# Designing a nanobody against Cmr5

The target was Cmr5, a bacterial protein associated with the CRISPR type III-B/RAMP module.

Target sequence: MTHPTLEQQRAQNAWDVSANYDKELVNIAKGLPALIMNSGLMQVLAFCHDKGGKHEKVATDLRQWLSTRRIGELNNADFNAVMQALLNAKPHDYQRINAEAFAWLKWLRQMAAARVKQ

Starting nanobody, numbered sequentially rather than by an antibody scheme: QVQLVETGGGLVQPGGSLRLSCTASGFPISTAFMNWVRQAPGKGLEWLSGIIGKKGFTYYADSVKGRFTISRDNAKNTLYLQMNSLQPDDTAVYFCAKPANPIFSVHGLSEANFYWGQGTQVTVSS

All structures and binding effects described here were computed rather than measured, and they may be mistaken.

## CDR2 and the target helices

The first mutant was K55R+F57V+Y59E, all in the binder's CDR2 loop. Lys55 had lain against target Asp50 and hydrogen-bonded to it through the backbone. Binder Phe57 had touched target His49, Asp50 and Phe79, while binder Tyr59 had covered target Met83 and Leu87. Predicted affinity fell sharply, and the starting design remained the running best. The mutant could not be placed reliably on the target. Two aromatic rings were gone and a negative charge had been introduced opposite hydrophobic side chains, either of which could have been costly.

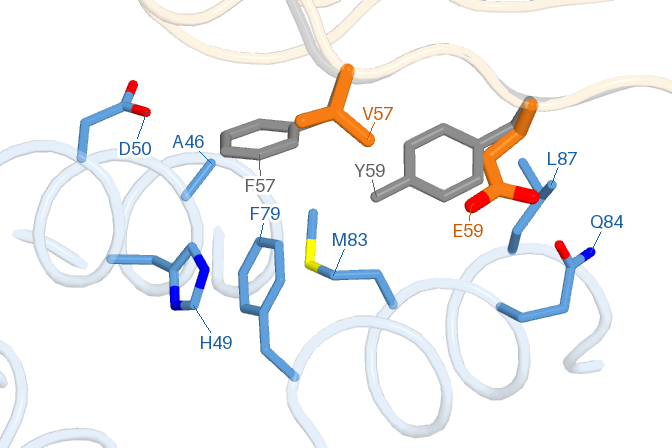
Y59E and F57V are overlaid on the earlier pose near target His49, Phe79, Met83 and Leu87, with old side chains in gray, new ones in orange and target residues in blue. These views use one predicted model apiece and draw its polar contacts as dashes; a bond that most other predictions lack is treated as absent in the text.

K55R+F57I+Y59F changed the same binder residues, which had together spanned the target from Asp50 to Leu87. This combination was also predicted to be strongly deleterious, and it gave no trustworthy pose. Hydrophobic side chains at 57 and 59 apparently were not enough: the missing ring at 57 or the missing hydroxyl at 59 may have mattered.

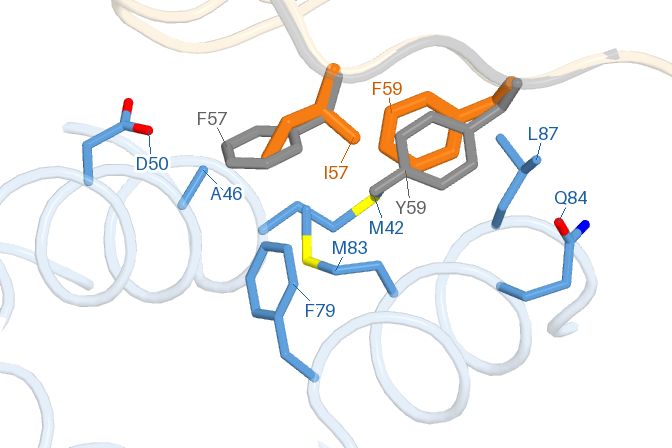
Y59F and F57I are superimposed on the earlier pose beside target Asp50, Phe79, Met83 and Leu87.

F57W altered only the binder ring that had rested on target His49, Asp50 and Phe79. Predicted affinity rose, and this mutant became the running best. Trp57 still lay against target His49 and Phe79 and now formed a hydrogen bond to Asp50. Tryptophan probably suited this mixed patch because it offers both a broad face for the neighboring rings and an NH donor, which phenylalanine lacks.

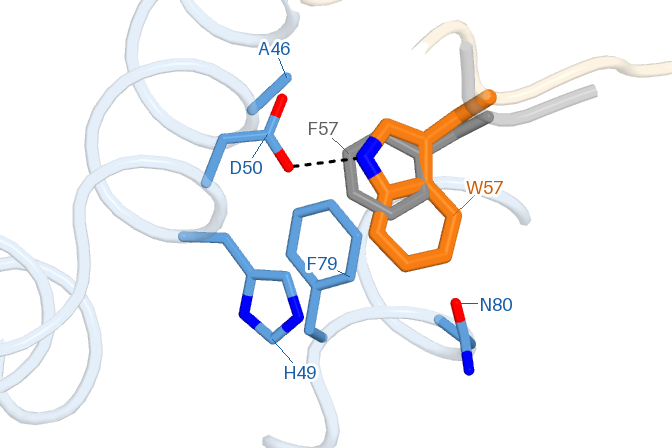
F57W is shown among target Ala46, His49, Asp50, Phe79 and Asn80.

## Around target Leu87 and Met42

With Trp57 carried forward, V106R replaced a CDR3 valine that had leaned on target Leu87. The modelled interaction got weaker, and the mutation was not kept. Arg106 found no stable partner, and the binder shifted. Binder Pro102 left target Met37, binder Ile103 left target Tyr94, and binder Ser105 lost its hydrogen bond to the backbone of target Ala89. In this background, the long, charged side chain seemed to unsettle much of the loop.

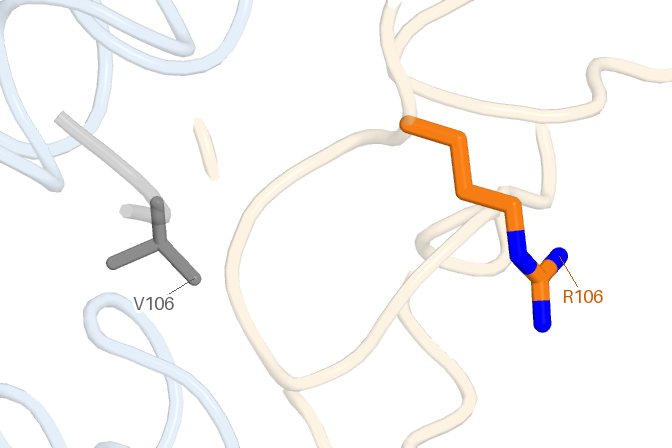
V106R is shown with the previous binder laid onto the new pose.

Next came I52L+K55R+G108Q. Binder Ile52 had contacted target Met42, Gln43 and Met83, binder Lys55 had held target Asp50, and binder Gly108 had just grazed target Pro91. The set was predicted to be roughly neutral, so the F57W design stayed the running best. Leu52 and Arg55 reproduced the old contacts, and Gln108 settled against target Pro91. Elsewhere, binder Pro102, Ser105 and His107 gained contacts with target Gly40, Tyr94 and Pro91, respectively, while binder Phe33, Pro102 and Ile103 lost theirs with target Met42, Met37 and Tyr94. Gains and losses may have cancelled. The result also made K55R a less likely cause of the earlier declines.

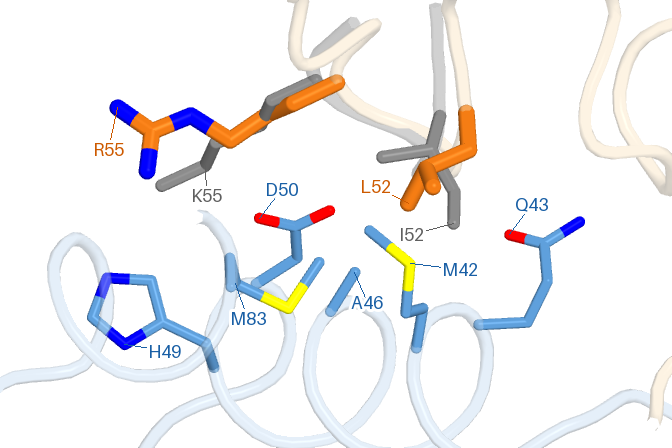
I52L and K55R appear beside target Met42, Gln43, Asp50 and Met83.

W57L exchanged the binder tryptophan that had touched target His49 and Phe79 and hydrogen-bonded to Asp50. It was predicted to destabilize the complex severely and was dropped. No dependable structure emerged. Leucine supplies neither a flat ring nor a side-chain donor, but phenylalanine had managed without the donor, so ring size and shape were the likelier need. That reading also fitted the mutants carrying valine and isoleucine here.

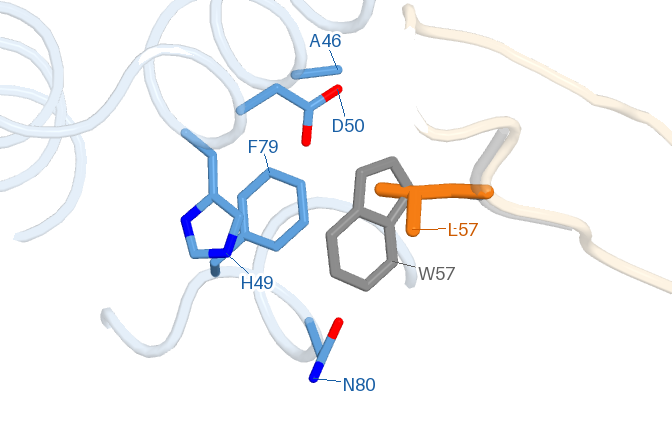
W57L is overlaid on the earlier pose next to target His49, Asp50 and Phe79.

## The Gln43 region and neighboring hydrophobic contacts

S30V+I52R+P102V involved all three binder loops. Ser30 had only brushed target Gln43, Ile52 had sat against target Met42, Gln43 and Met83, and Pro102 had touched target Met37. Predicted affinity dropped steeply, leaving the running best unchanged. The new contacts could not be established. A charged arginine facing two methionines was a plausible cause, although losing the proline could also have loosened CDR3.

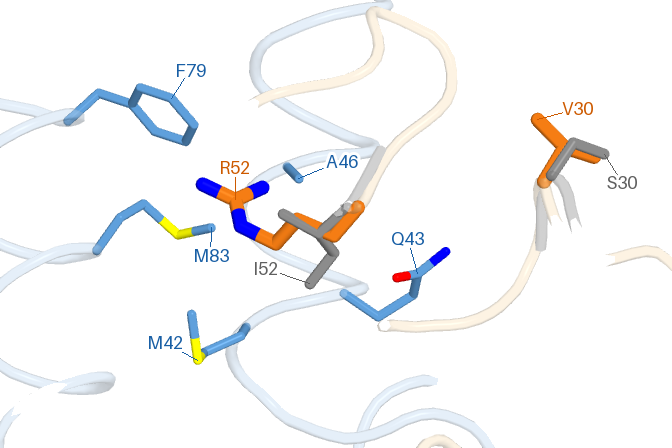
I52R and S30V are laid onto the earlier pose near target Met42, Gln43, Ala46 and Met83.

In T31R+Y59L+G108A, the replaced binder residues were Thr31, whose backbone had hydrogen-bonded to target Gln43; Tyr59, on target Met83 and Leu87; and Gly108, at the fringe of target Pro91. The combination was expected to reduce affinity greatly and was set aside. Its placement on the target was uncertain. A backbone hydrogen bond can often survive a change of side chain, so the loss of the tyrosine ring was perhaps more serious, but the three effects could not be separated.

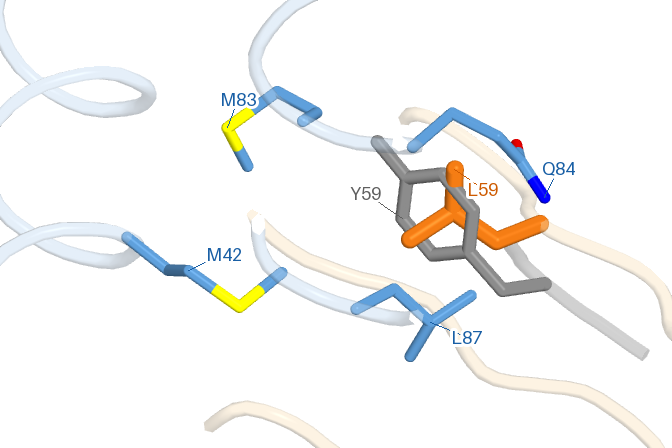
Y59L is shown with target Met42, Met83, Gln84 and Leu87.

T31A+I52M+Y59K again changed binder Thr31, bonded to target Gln43, and binder Tyr59, over target Met83 and Leu87, along with the isoleucine on target Met42, Gln43 and Met83. The modelled interaction became much weaker, and the running best stood. No convincing pose was found. Methionine preserved the hydrophobic character of position 52, whereas lysine at 59 brought a charge toward a nonpolar patch, making it the more obvious, though unproven, suspect.

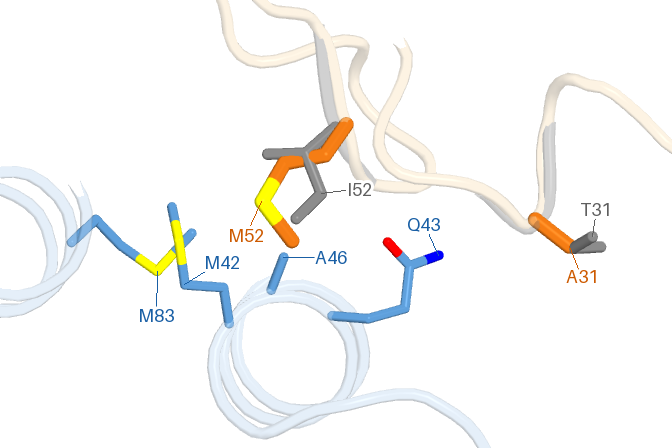
I52M and T31A are superimposed on the earlier pose beside target Met42, Gln43, Ala46 and Met83.

## CDR3 and the target from Leu87 to Tyr94

H107G removed the binder side chain that had rested against target Asn88. This single mutation was predicted to be highly deleterious and was not retained. The binder no longer had a well-defined position. One lost contact hardly explained so large an effect; the flexibility of glycine may also have disturbed the shape of CDR3.

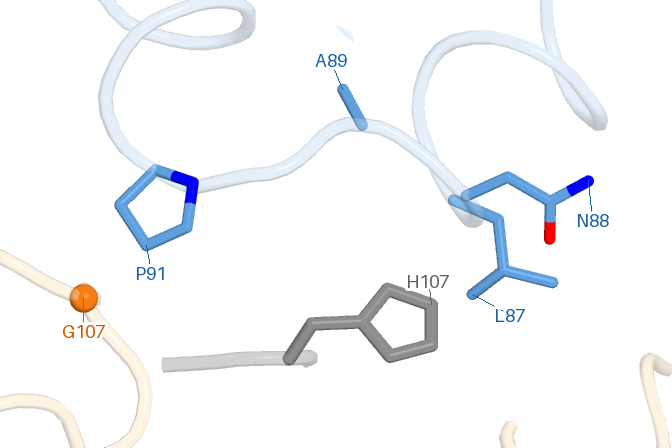
H107G is overlaid on the earlier pose near target Leu87, Asn88, Ala89 and Pro91.

Y59W+F104L+H107Q altered the binder tyrosine on target Met83 and Leu87, the phenylalanine on target Met42 and the histidine on target Asn88. A large fall in predicted affinity followed, and the F57W design remained the running best. The model was too uncertain to reveal new contacts. Tryptophan might have been too bulky at 59, or CDR3 might have depended on its rings at 104 and 107.

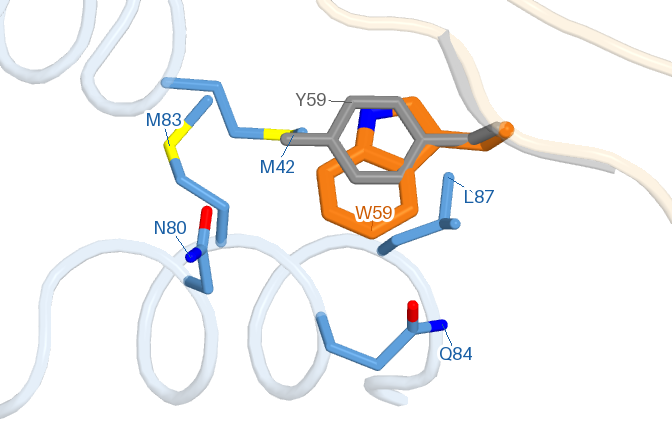
Y59W is laid onto the earlier pose among target Met42, Asn80, Met83, Gln84 and Leu87.

S105Y replaced a binder serine that had hydrogen-bonded to the backbone of target Ala89 and touched Pro91. It was expected to reduce affinity, so the serine stayed. Tyr105 lay against target Pro91 and Tyr94, but the hydrogen bond was gone. Tyrosine holds its hydroxyl much farther from the main chain, and the added ring contact apparently did not repay the loss of that short polar link.

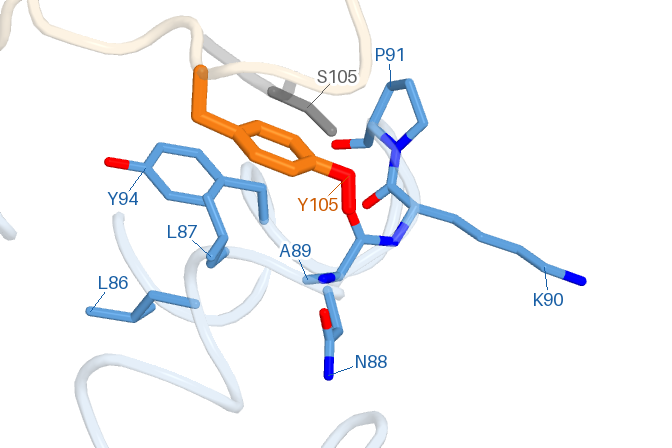
S105Y appears alongside target Leu87, Ala89, Pro91 and Tyr94.

V106R+G108M+F114L combined three CDR3 mutations. Binder Val106 had contacted target Leu87, binder Gly108 had scarcely reached target Pro91, and binder Phe114 had made no lasting contact. The set was predicted to stabilize the complex greatly, and it joined F57W in the new running best. Arg106 now lay along target Leu87 and Asn88, with a hydrogen bond between its backbone and that of Leu87. Met108 covered target Pro91 and Tyr94, while Leu114 had no steady partner on the target. Binder Ser105 traded target Pro91 for Leu87, and binder Thr31 lost its bond to target Gln43.

V106R alone had lowered predicted affinity, so its companions evidently mattered. One possibility was that the flexible, nonpolar methionine anchored the loop on the two target rings, allowing Arg106 to settle. Leu114 could also have reshaped the loop indirectly, and no single mutation could be credited.

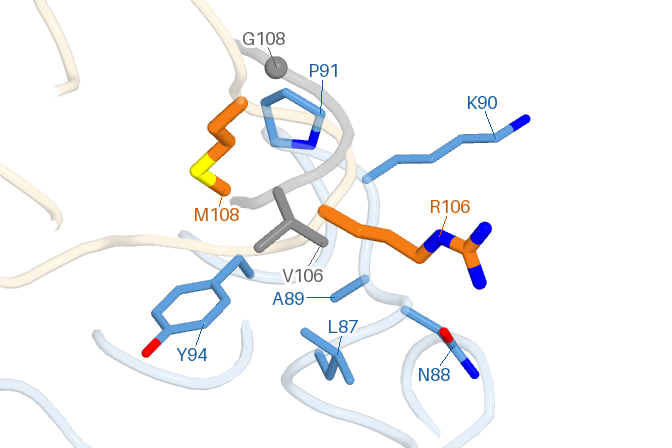
V106R and G108M are shown against target Leu87, Asn88, Pro91 and Tyr94.

## The surface around target Met37, Met42 and Tyr94

F33E+K55N+F104L was built on this new background. Binder Phe33 had touched target Met42 and Leu87, binder Lys55 had contacted target Asp50 and bonded to it through the backbone, and binder Phe104 had only skimmed target Met42, Leu86 and Tyr94. The modelled interaction weakened drastically, and none of the mutations was kept. No reliable binding geometry was obtained. Glutamate at 33 was probably a poor match for methionine and leucine, although F104L had now appeared in two strongly disfavored mutants and could have contributed.

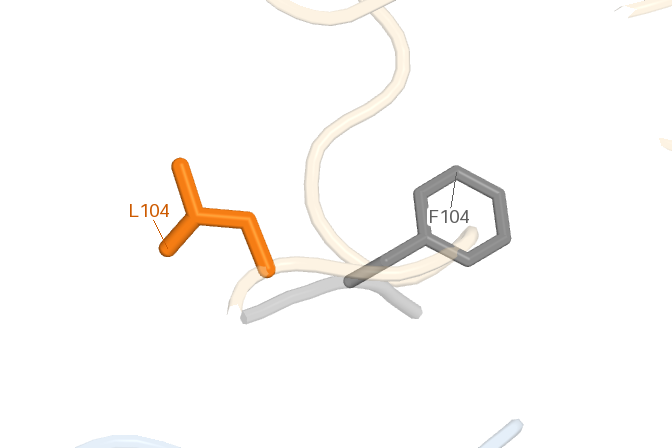
F104L is shown with the mutant overlaid on the earlier pose.

P102G+I103F+M108L changed the binder proline on target Met37, Asn38 and Ser39, the isoleucine on target Tyr94, and the methionine on target Pro91 and Tyr94. Predicted affinity fell, and the running best was retained. Gly102 made only glancing contacts, Phe103 still met target Tyr94, and Leu108 had no persistent partner. Binder Thr31 regained its bond to target Gln43 and binder Ile52 reached target Ala46, but binder Ser105 left target Leu87. Poorer packing at 102 and 108 probably outweighed the gains, since glycine has no side chain and branched leucine has less reach than methionine.

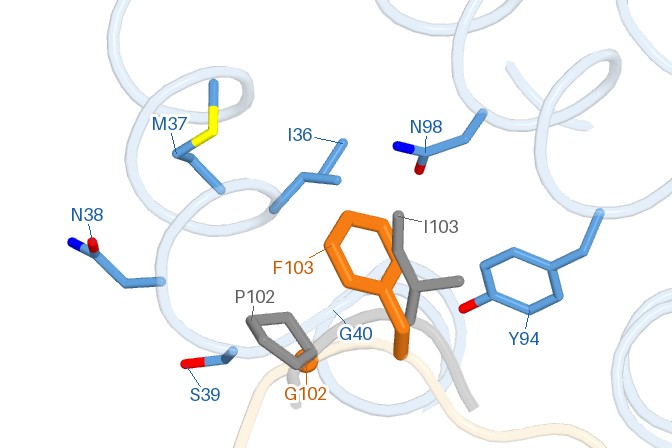
P102G and I103F appear near target Met37, Asn38, Ser39, Gly40 and Tyr94.

## What Cmr5 wants from a binder

The best design overall carried F57W+V106R+G108M+F114L. Its predicted affinity was far higher than that of the starting nanobody, and its interface was modelled with confidence.

Final sequence: QVQLVETGGGLVQPGGSLRLSCTASGFPISTAFMNWVRQAPGKGLEWLSGIIGKKGWTYYADSVKGRFTISRDNAKNTLYLQMNSLQPDDTAVYFCAKPANPIFSRHMLSEANLYWGQGTQVTVSS

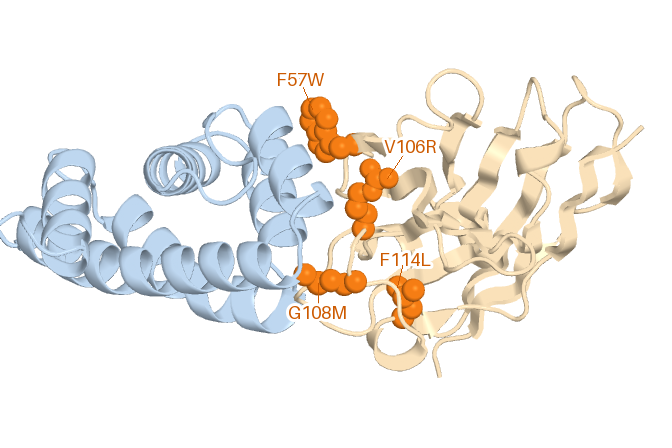
The whole final complex is shown with the target in pale blue, the binder in pale orange and the side chains changed by F57W+V106R+G108M+F114L as orange spheres.

In CDR2, the predictions favored an aromatic residue at binder position 57, especially tryptophan, which met target His49 and Phe79 while hydrogen-bonding to Asp50. The binder backbone at 54 and 55 bonded to the same aspartate. The hydrophobic target patch of Met42, Met83 and Leu87 was covered by binder Phe33, Trp47, Ile52 and Tyr59. Leucine appeared acceptable at 52. Every mutant lacking Tyr59 had much lower predicted affinity, although that residue was never changed alone.

In CDR3, the predictions favored a small hydrogen-bonding serine at 105 and the retention of His107, both bonded to the target backbone at Asn88 and Ala89. Binder Pro102 and Ile103 supplied nonpolar contacts to target Met37 and Tyr94. Arg106, Met108 and Leu114 were favored as a group, with the long methionine reaching target Pro91 and Tyr94.

The predictions argued against aliphatic residues at binder position 57, a bulky ring at 105, glycine at 107 and Arg106 without its companions. More tentatively, since the evidence came from combined mutations, they disfavored glycine at 102, leucine at 108, and charges at 33, 52 or 59, where the binder faced the target's hydrophobic patch.